The target is a eukaryotic ubiquitin-like domain, which may be one part of a larger protein. The site engaged by the binder, a nanobody, is an acidic helix and its neighbouring loops. All structures and binding outcomes here are computed predictions, and none has been measured experimentally.

Target sequence: MFPIFVKTLTGETLTIDVCADYDVEYIKEVIEEKLGIFVEQQRLIWAGREIFYGTICSQNIAKESTLHVIFRFRGGD

Starting nanobody: QVQLVESGGGLVQPGRSLRLSCAASGYRVGHHPQAWYRQAPGKQRELVASIKILGKTNYADSVKGRFTISRDNGKNTVYLQMNSLKPEDTAVYYCNVLNYDYWGQGTQVTVSS

Predicted complex (target, then binder):
């Protein structure tokens, strides 16, 4: 396992320990546990684009990478 | 290469139970969210149940309280226990990684008297 960082638009930074073969949805599940925000309300941004699929490794997310998350509340789509 | 093999379907009377199995290869079922979908003739495929990596489960309203999703990470297998089956549960059932497009042949469930 290795740490990655996820920053919110309001300035919080979360440290999340991941394995290379975990689905990137794991990041959203941890954010839900820590912040109480449903996975469906999260948009995870890596390398300038929203990511939806794949593993930590397949998205080229290395140790100590910084991702961003955007939250959408109520009236999902 | 991901392979998903659904089994356990059949023809049963209303009120009976079935347990579906999904044997996975090419990935670890505990490292991805898993889901069961179903598709009746002439209808779109719908999400029936899901289990998150951390173990939280979700169900469609039409099956809540009757169906249970589970997994056995040691056998790399996902299950759907279907109790109190109704004719409207008749469909081909598919397993998959949630939001992925790895579709197998599915397993037919027919609930009829």

Numbering is sequential along each chain, rather than following an antibody scheme. The target's helix presents E25, Y26, E29, V30, E32 and E33, and its loops present D21, Y22, D23, Y53, G54 and T55. All mutations are in the binder, and each trial is compared with the template, the best design so far.

## Trial 1: P33A+K52R

In CDR1, P33 rests against target D23 and E25; in CDR2, K52 lies along target E29 and forms a salt bridge with E32. With P33A+K52R, the predicted association improves, and the variant becomes the template. R52 keeps the lysine's contacts, A33 only grazes E29, and binder Y100 gains packing against D23. The loops may settle more closely, but neither mutation can be credited alone.

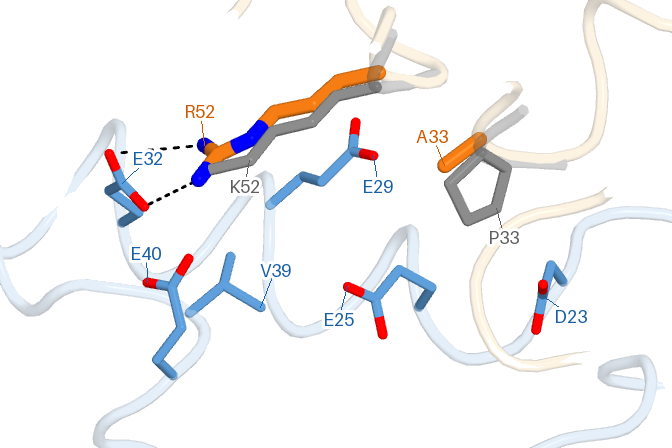
P33A+K52R near target D23, E25, E29 and E32, with old side chains gray, new ones orange and target residues blue. In every panel, a dashed line is a polar contact in that particular model; some don't hold up in repeat predictions, and the text doesn't count them.

## Trial 2: H32F+Y100R

H32 and CDR3's Y100 both touch and hydrogen-bond to target D23; Y100 also contacts target Y53 and bonds to the G54 backbone. Once H32F+Y100R is made, the modelled interaction is preserved, and the template stays. F32 lies against D23 and T55, while R100 retains Y53 and forms a salt bridge with D23, perhaps offsetting the lost hydrogen bonds.

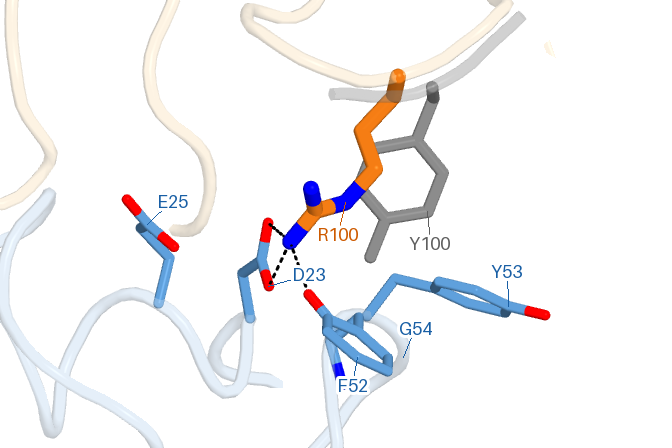
Y100R beside target D23, Y53 and G54.

## Trial 3: R52T+I53F

R52 pairs with target E32, while CDR2's I53 packs against target Y26 and E29 and hydrogen-bonds to E29 through its backbone. The R52T+I53F variant is predicted to bind far worse, with no reliable pose. Threonine cannot form the salt bridge, and phenylalanine may crowd the helix.

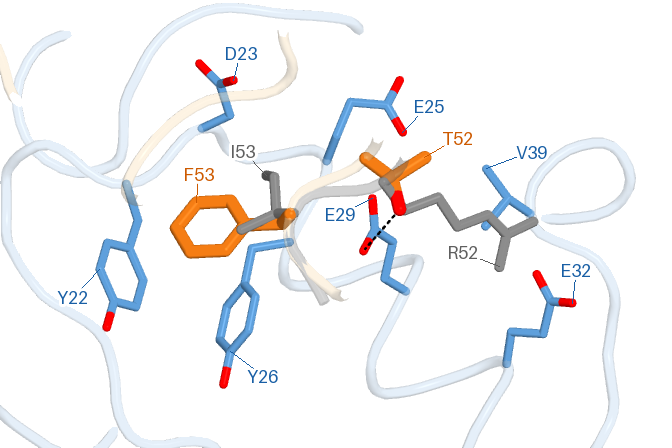
R52T+I53F near target Y26, E29 and E32.

## Trial 4: I53R+K56I

I53 sits against target Y26 and E29, and CDR2's K56 forms another salt bridge with target E32. With I53R+K56I, the computed association deteriorates sharply, and the binder cannot be placed with confidence. Moving the positive charge probably sacrifices both nonpolar packing and an ion pair.

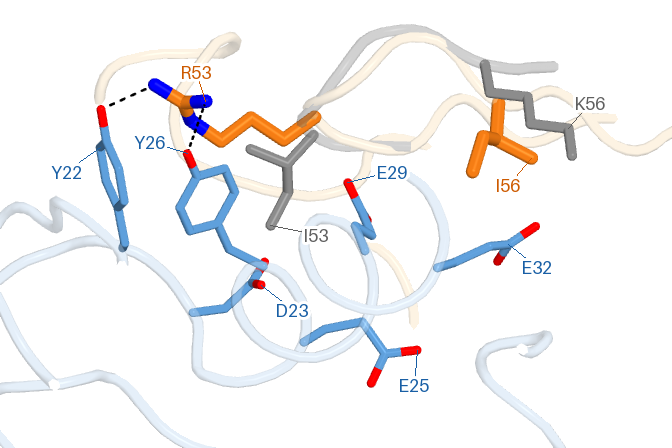
I53R+K56I near target Y26, E29 and E32.

## Trial 5: R52K+I53K

R52 and I53 both lie against target E29, reaching E32 and Y26 respectively. Once R52K+I53K is made, the predicted interaction is severely undermined, leaving no dependable pose. Since K52 works in the starting design, suspicion falls on K53: even this acidic surface seems to need nonpolar packing here.

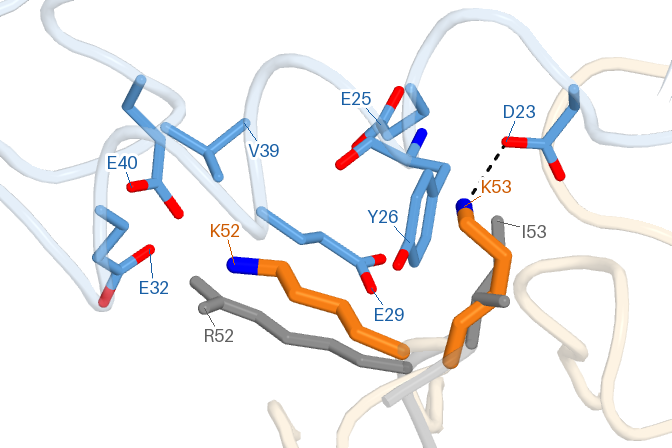
R52K+I53K near target Y26, E29 and E32.

## Trial 6: R28T+L54I

CDR1's R28 has no stable target contact, whereas CDR2's L54 touches target Y26, E29 and V30, with a backbone hydrogen bond to E29. The R28T+L54I variant is predicted to bind better and becomes the template. I54 trades V30 for E33, binder K56 gains a salt bridge with E33, and T28 makes no lasting contact. Isoleucine's branching may suit the helix, although its effect is not isolated.

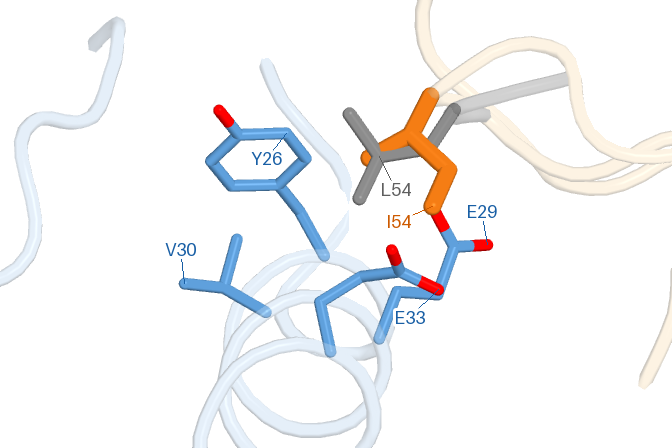
L54I beside target Y26, E29, V30 and E33.

## Trial 7: R52T+L98F

R52 contacts target E29 and E32, while CDR3's L98 has no consistent partner on the target. With R52T+L98F, the modelled association deteriorates greatly, and no credible pose emerges. The recurrence of R52T suggests that its lost charge matters, though F98 could also disturb CDR3.

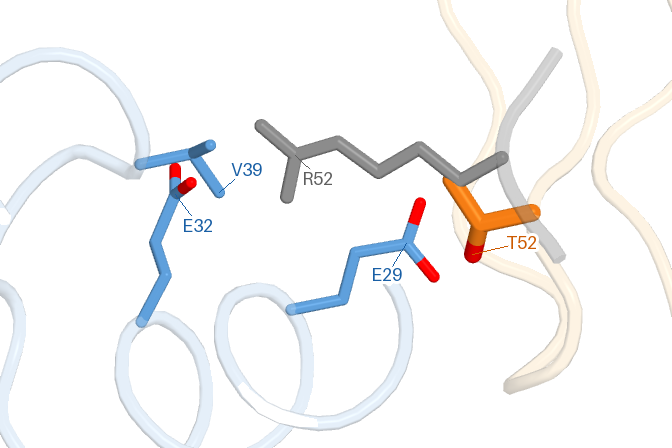
R52T beside target E29, E32 and V39.

## Trial 8: A33K+I54R

A33 brushes target E29, and I54 packs against target Y26, E29 and E33. Once A33K+I54R is made, the predicted interaction is greatly weakened. R54 adds a hydrogen bond to Y26 and a salt bridge with E33, and binder H31 bonds to target D21, but K33 finds no steady partner. Binder K56 loses E33, and Y100 loses its packing on target D23 and Y53, so the local gains apparently cost fit elsewhere.

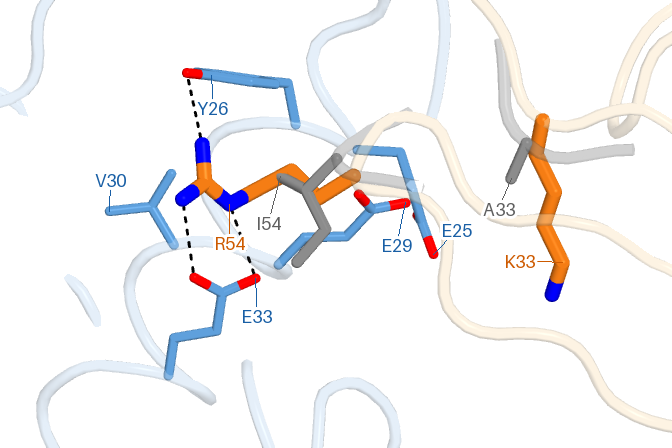
A33K+I54R near target Y26, E29 and E33.

## Trial 9: H32R+Y100K

H32 and Y100 both hydrogen-bond to target D23, with Y100 also reaching target Y53 and G54. The H32R+Y100K variant is expected to bind far worse. Neither new side chain holds a contact, and binder I53 loses packing on target E25, although binder H31 gains a bond to the target's D21 backbone. Positive charge alone seems insufficient to engage D23.

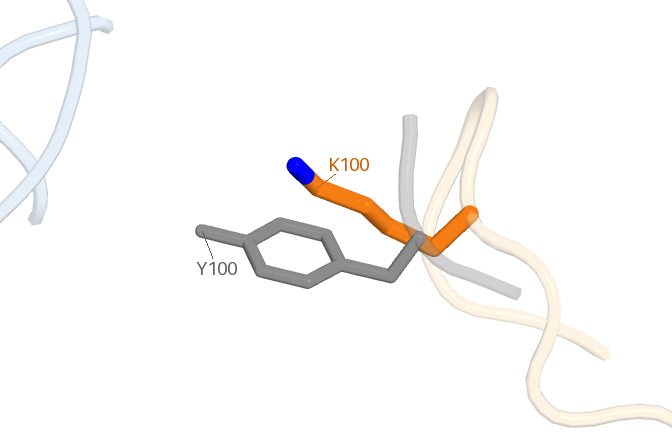
Y100K, with the old binder laid onto the new pose and no target residue close enough to draw.

## Trial 10: H32F+R52K

H32 touches and hydrogen-bonds to target D23, and R52 contacts target E29 and E32. With H32F+R52K, the computed association improves, giving a new template. F32 packs against D23 without the hydrogen bond, and K52 keeps the arginine's contacts. These contacts do not explain the gain, which cannot be assigned to either mutation.

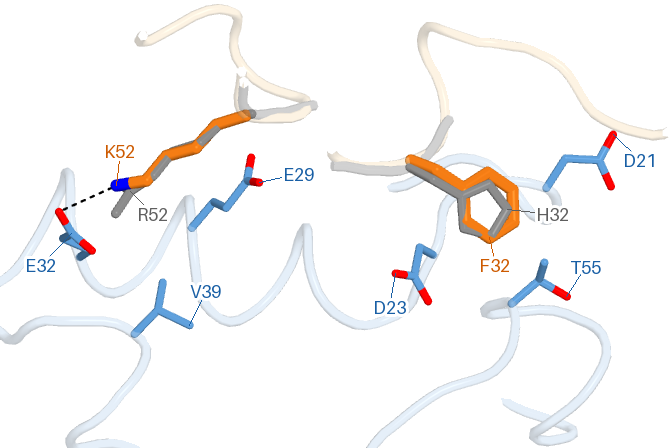
H32F+R52K near target D23, E29 and E32.

## Trial 11: I53L+I54E

I53 now lies against target E25, Y26 and E29, and I54 against Y26 and E33. Once I53L+I54E is made, the modelled interaction is severely undermined, with no trustworthy pose. E54 is probably repelled by the helix's glutamates, and leucine may fit position 53 less well.

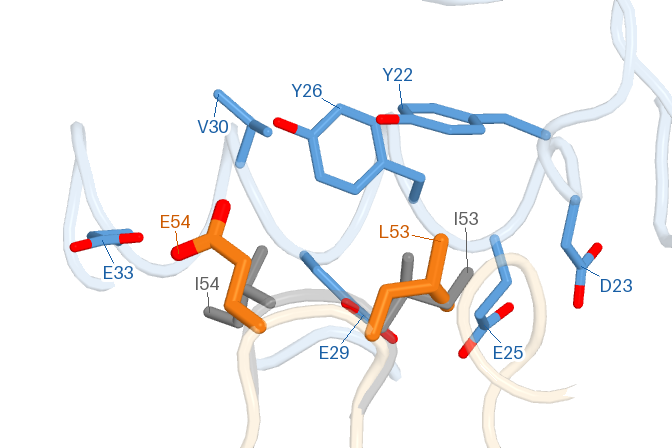
I53L+I54E near target E25, Y26, E29 and E33.

## Trial 12: Q34N+K52R

CDR1's Q34 makes no lasting target contact, while K52 touches target E29 and pairs with E32. The Q34N+K52R variant is predicted to bind about equally, so the template is unchanged. N34 likewise has no stable partner, and R52 reproduces the lysine's contacts, suggesting that either long, basic side chain serves.

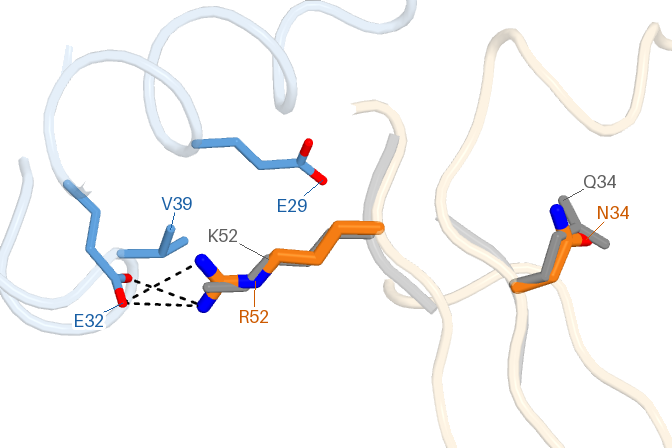
Q34N+K52R, with target E29, E32 and V39.

## Trial 13: F32L+I54V

F32 rests on target D23, and I54 on target Y26 and E33. With F32L+I54V, the predicted association deteriorates sharply, and the pose becomes uncertain. Both replacements are smaller, so they may leave gaps in two parts of the interface at once.

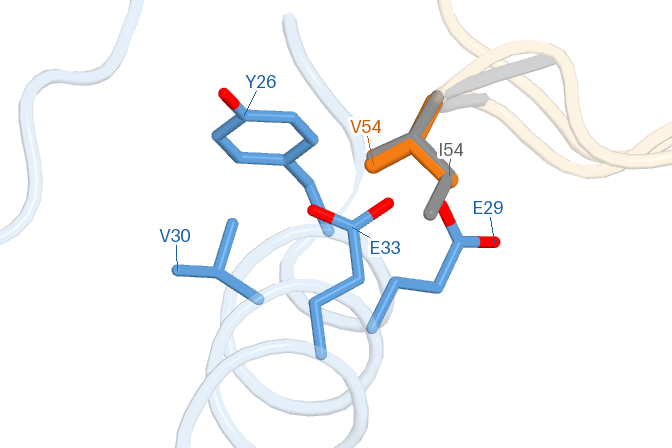
I54V beside target Y26, E29, V30 and E33.

## Trial 14: H31L+K52N

CDR1's H31 packs against target D21 and Y22 and shares a backbone hydrogen bond with D23; K52 pairs with target E32. Once H31L+K52N is made, the computed interaction is greatly weakened, without a convincing pose. Asparagine, like threonine, lacks the charge and reach for E32, although losing the histidine ring may also contribute.

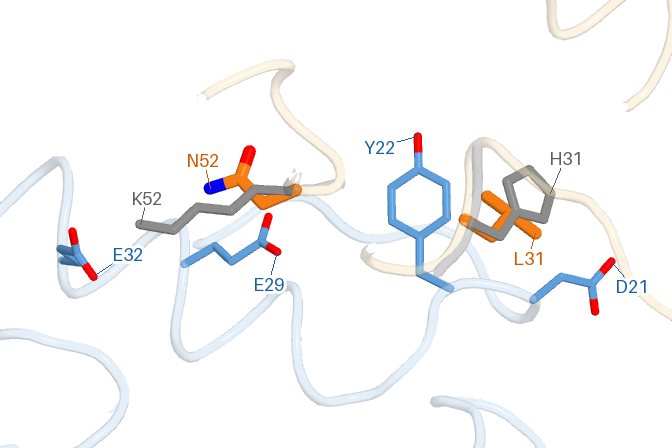
H31L+K52N laid onto the earlier design's pose, near target D21, Y22, E29 and E32.

## Trial 15: I54Y+K56R

I54 touches target Y26 and E33, and K56 forms a salt bridge with E33. The I54Y+K56R variant is expected to bind far worse. R56 reaches both target E32 and E33, but Y54 packs against E29 and E33 and loses Y26. The extra ion pair may not compensate for that lost packing.

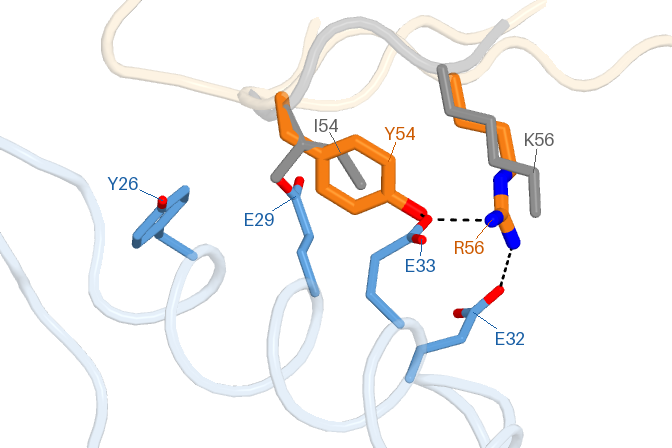
I54Y+K56R near target Y26, E29, E32 and E33.

## Trial 16: K56R+Y100F

K56 pairs with target E33, while Y100 hydrogen-bonds to target D23 and the G54 backbone. With K56R+Y100F, the modelled association deteriorates greatly, and no pose is dependable. Phenylalanine lacks the hydroxyl that probably makes those bonds, but R56 appears in the previous trial too and may share responsibility.

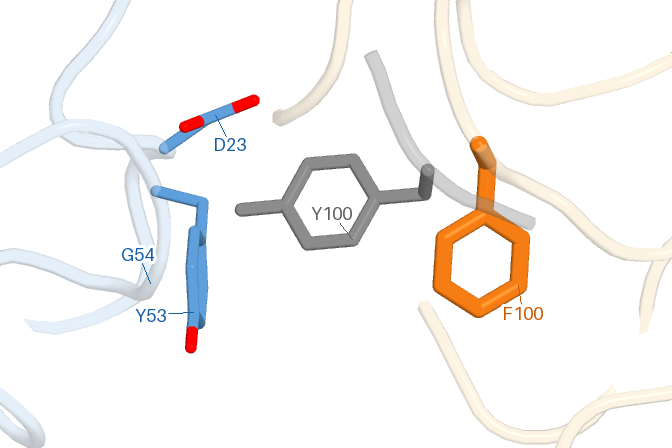
Y100F beside target D23, Y53 and G54.

## Trial 17: F32Y+Y100W

F32 and Y100 both touch target D23, with Y100 extending to target Y53 and G54. Once F32Y+Y100W is made, the predicted interaction is severely undermined. Y32 still rests on D23, but W100 has no stable contact, and binder N99 loses its hydrogen bond to target E25. The broad indole may displace CDR3.

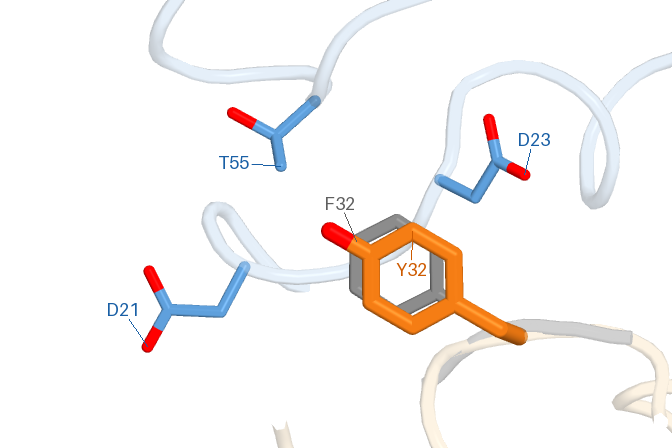
F32Y beside target D21, D23 and T55.

## Trial 18: I53L+Y100L

I53 packs against target E25, Y26 and E29, and Y100 links target D23, Y53 and G54. The I53L+Y100L variant is predicted to bind far worse and cannot be reliably placed. Leucine offers no side-chain hydrogen bond at 100 and alters the branching at 53; either could be responsible.

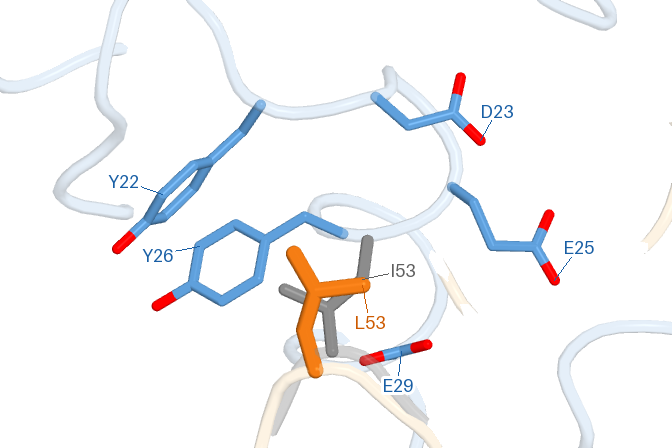
I53L laid onto the earlier design's pose, near target E25, Y26 and E29.

## Trial 19: A33P+I54L

A33 grazes target E29, and I54 touches target Y26 and E33. With A33P+I54L, which restores two starting residues, the computed association deteriorates. P33 meets target D23 and E25 again, L54 shifts toward V30, and binder K56 switches from E33 to E32. Binder I53 and N99 both lose target E25, suggesting that the reverted pair seats the loops less closely.

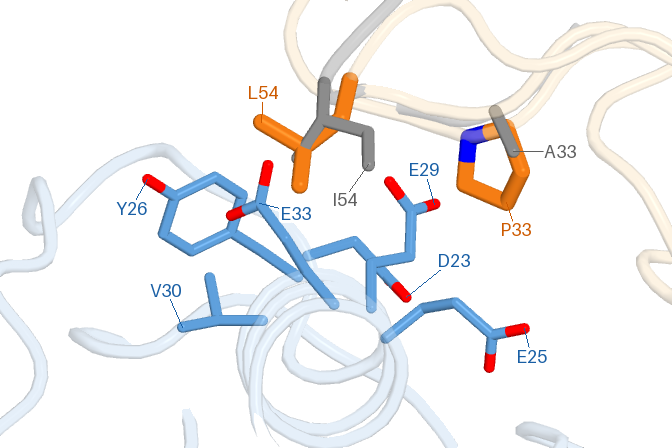
A33P+I54L near target D23, E25, Y26, V30 and E33.

## The final design

The best design overall comes from trial 10 and carries R28T+H32F+P33A+L54I, with position 52 back at lysine. Its interface is modelled with confidence, and it is predicted to bind far better than the starting nanobody.

Final sequence: QVQLVESGGGLVQPGRSLRLSCAASGYTVGHFAQAWYRQAPGKQRELVASIKIIGKTNYADSVKGRFTISRDNGKNTVYLQMNSLKPEDTAVYYCNVLNYDYWGQGTQVTVSS

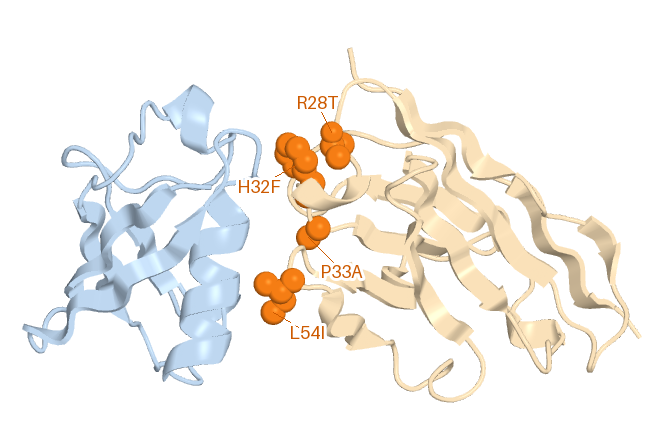
The final complex, with the target pale blue, the binder pale orange and side chains that differ from the start as orange spheres.

## What the target favors

Along the helix, the predictions favor a nonpolar pair flanked by positive charges. Binder I53 and I54 pack around target Y26 and hydrogen-bond to E29 through their backbones. Lysine or arginine at 52 pairs with target E32, and K56 pairs with E33.

At the target's loops, the favored arrangement has binder H31 against D21 and Y22, and F32 against D23, with a small alanine at 33. Binder N99 hydrogen-bonds to target E25, while Y100 links D23, Y53 and G54. Arginine is the only replacement tolerated at 100, and only tested alongside H32F.

The predictions disfavor short, neutral residues at 52, any tested replacement of I53, charged, aromatic or smaller residues at 54, and lysine, leucine, phenylalanine or tryptophan at 100. Because every trial combines two mutations, these individual preferences remain inferences. Despite the site's acidity, added positive charge appears to be a poor substitute for close packing.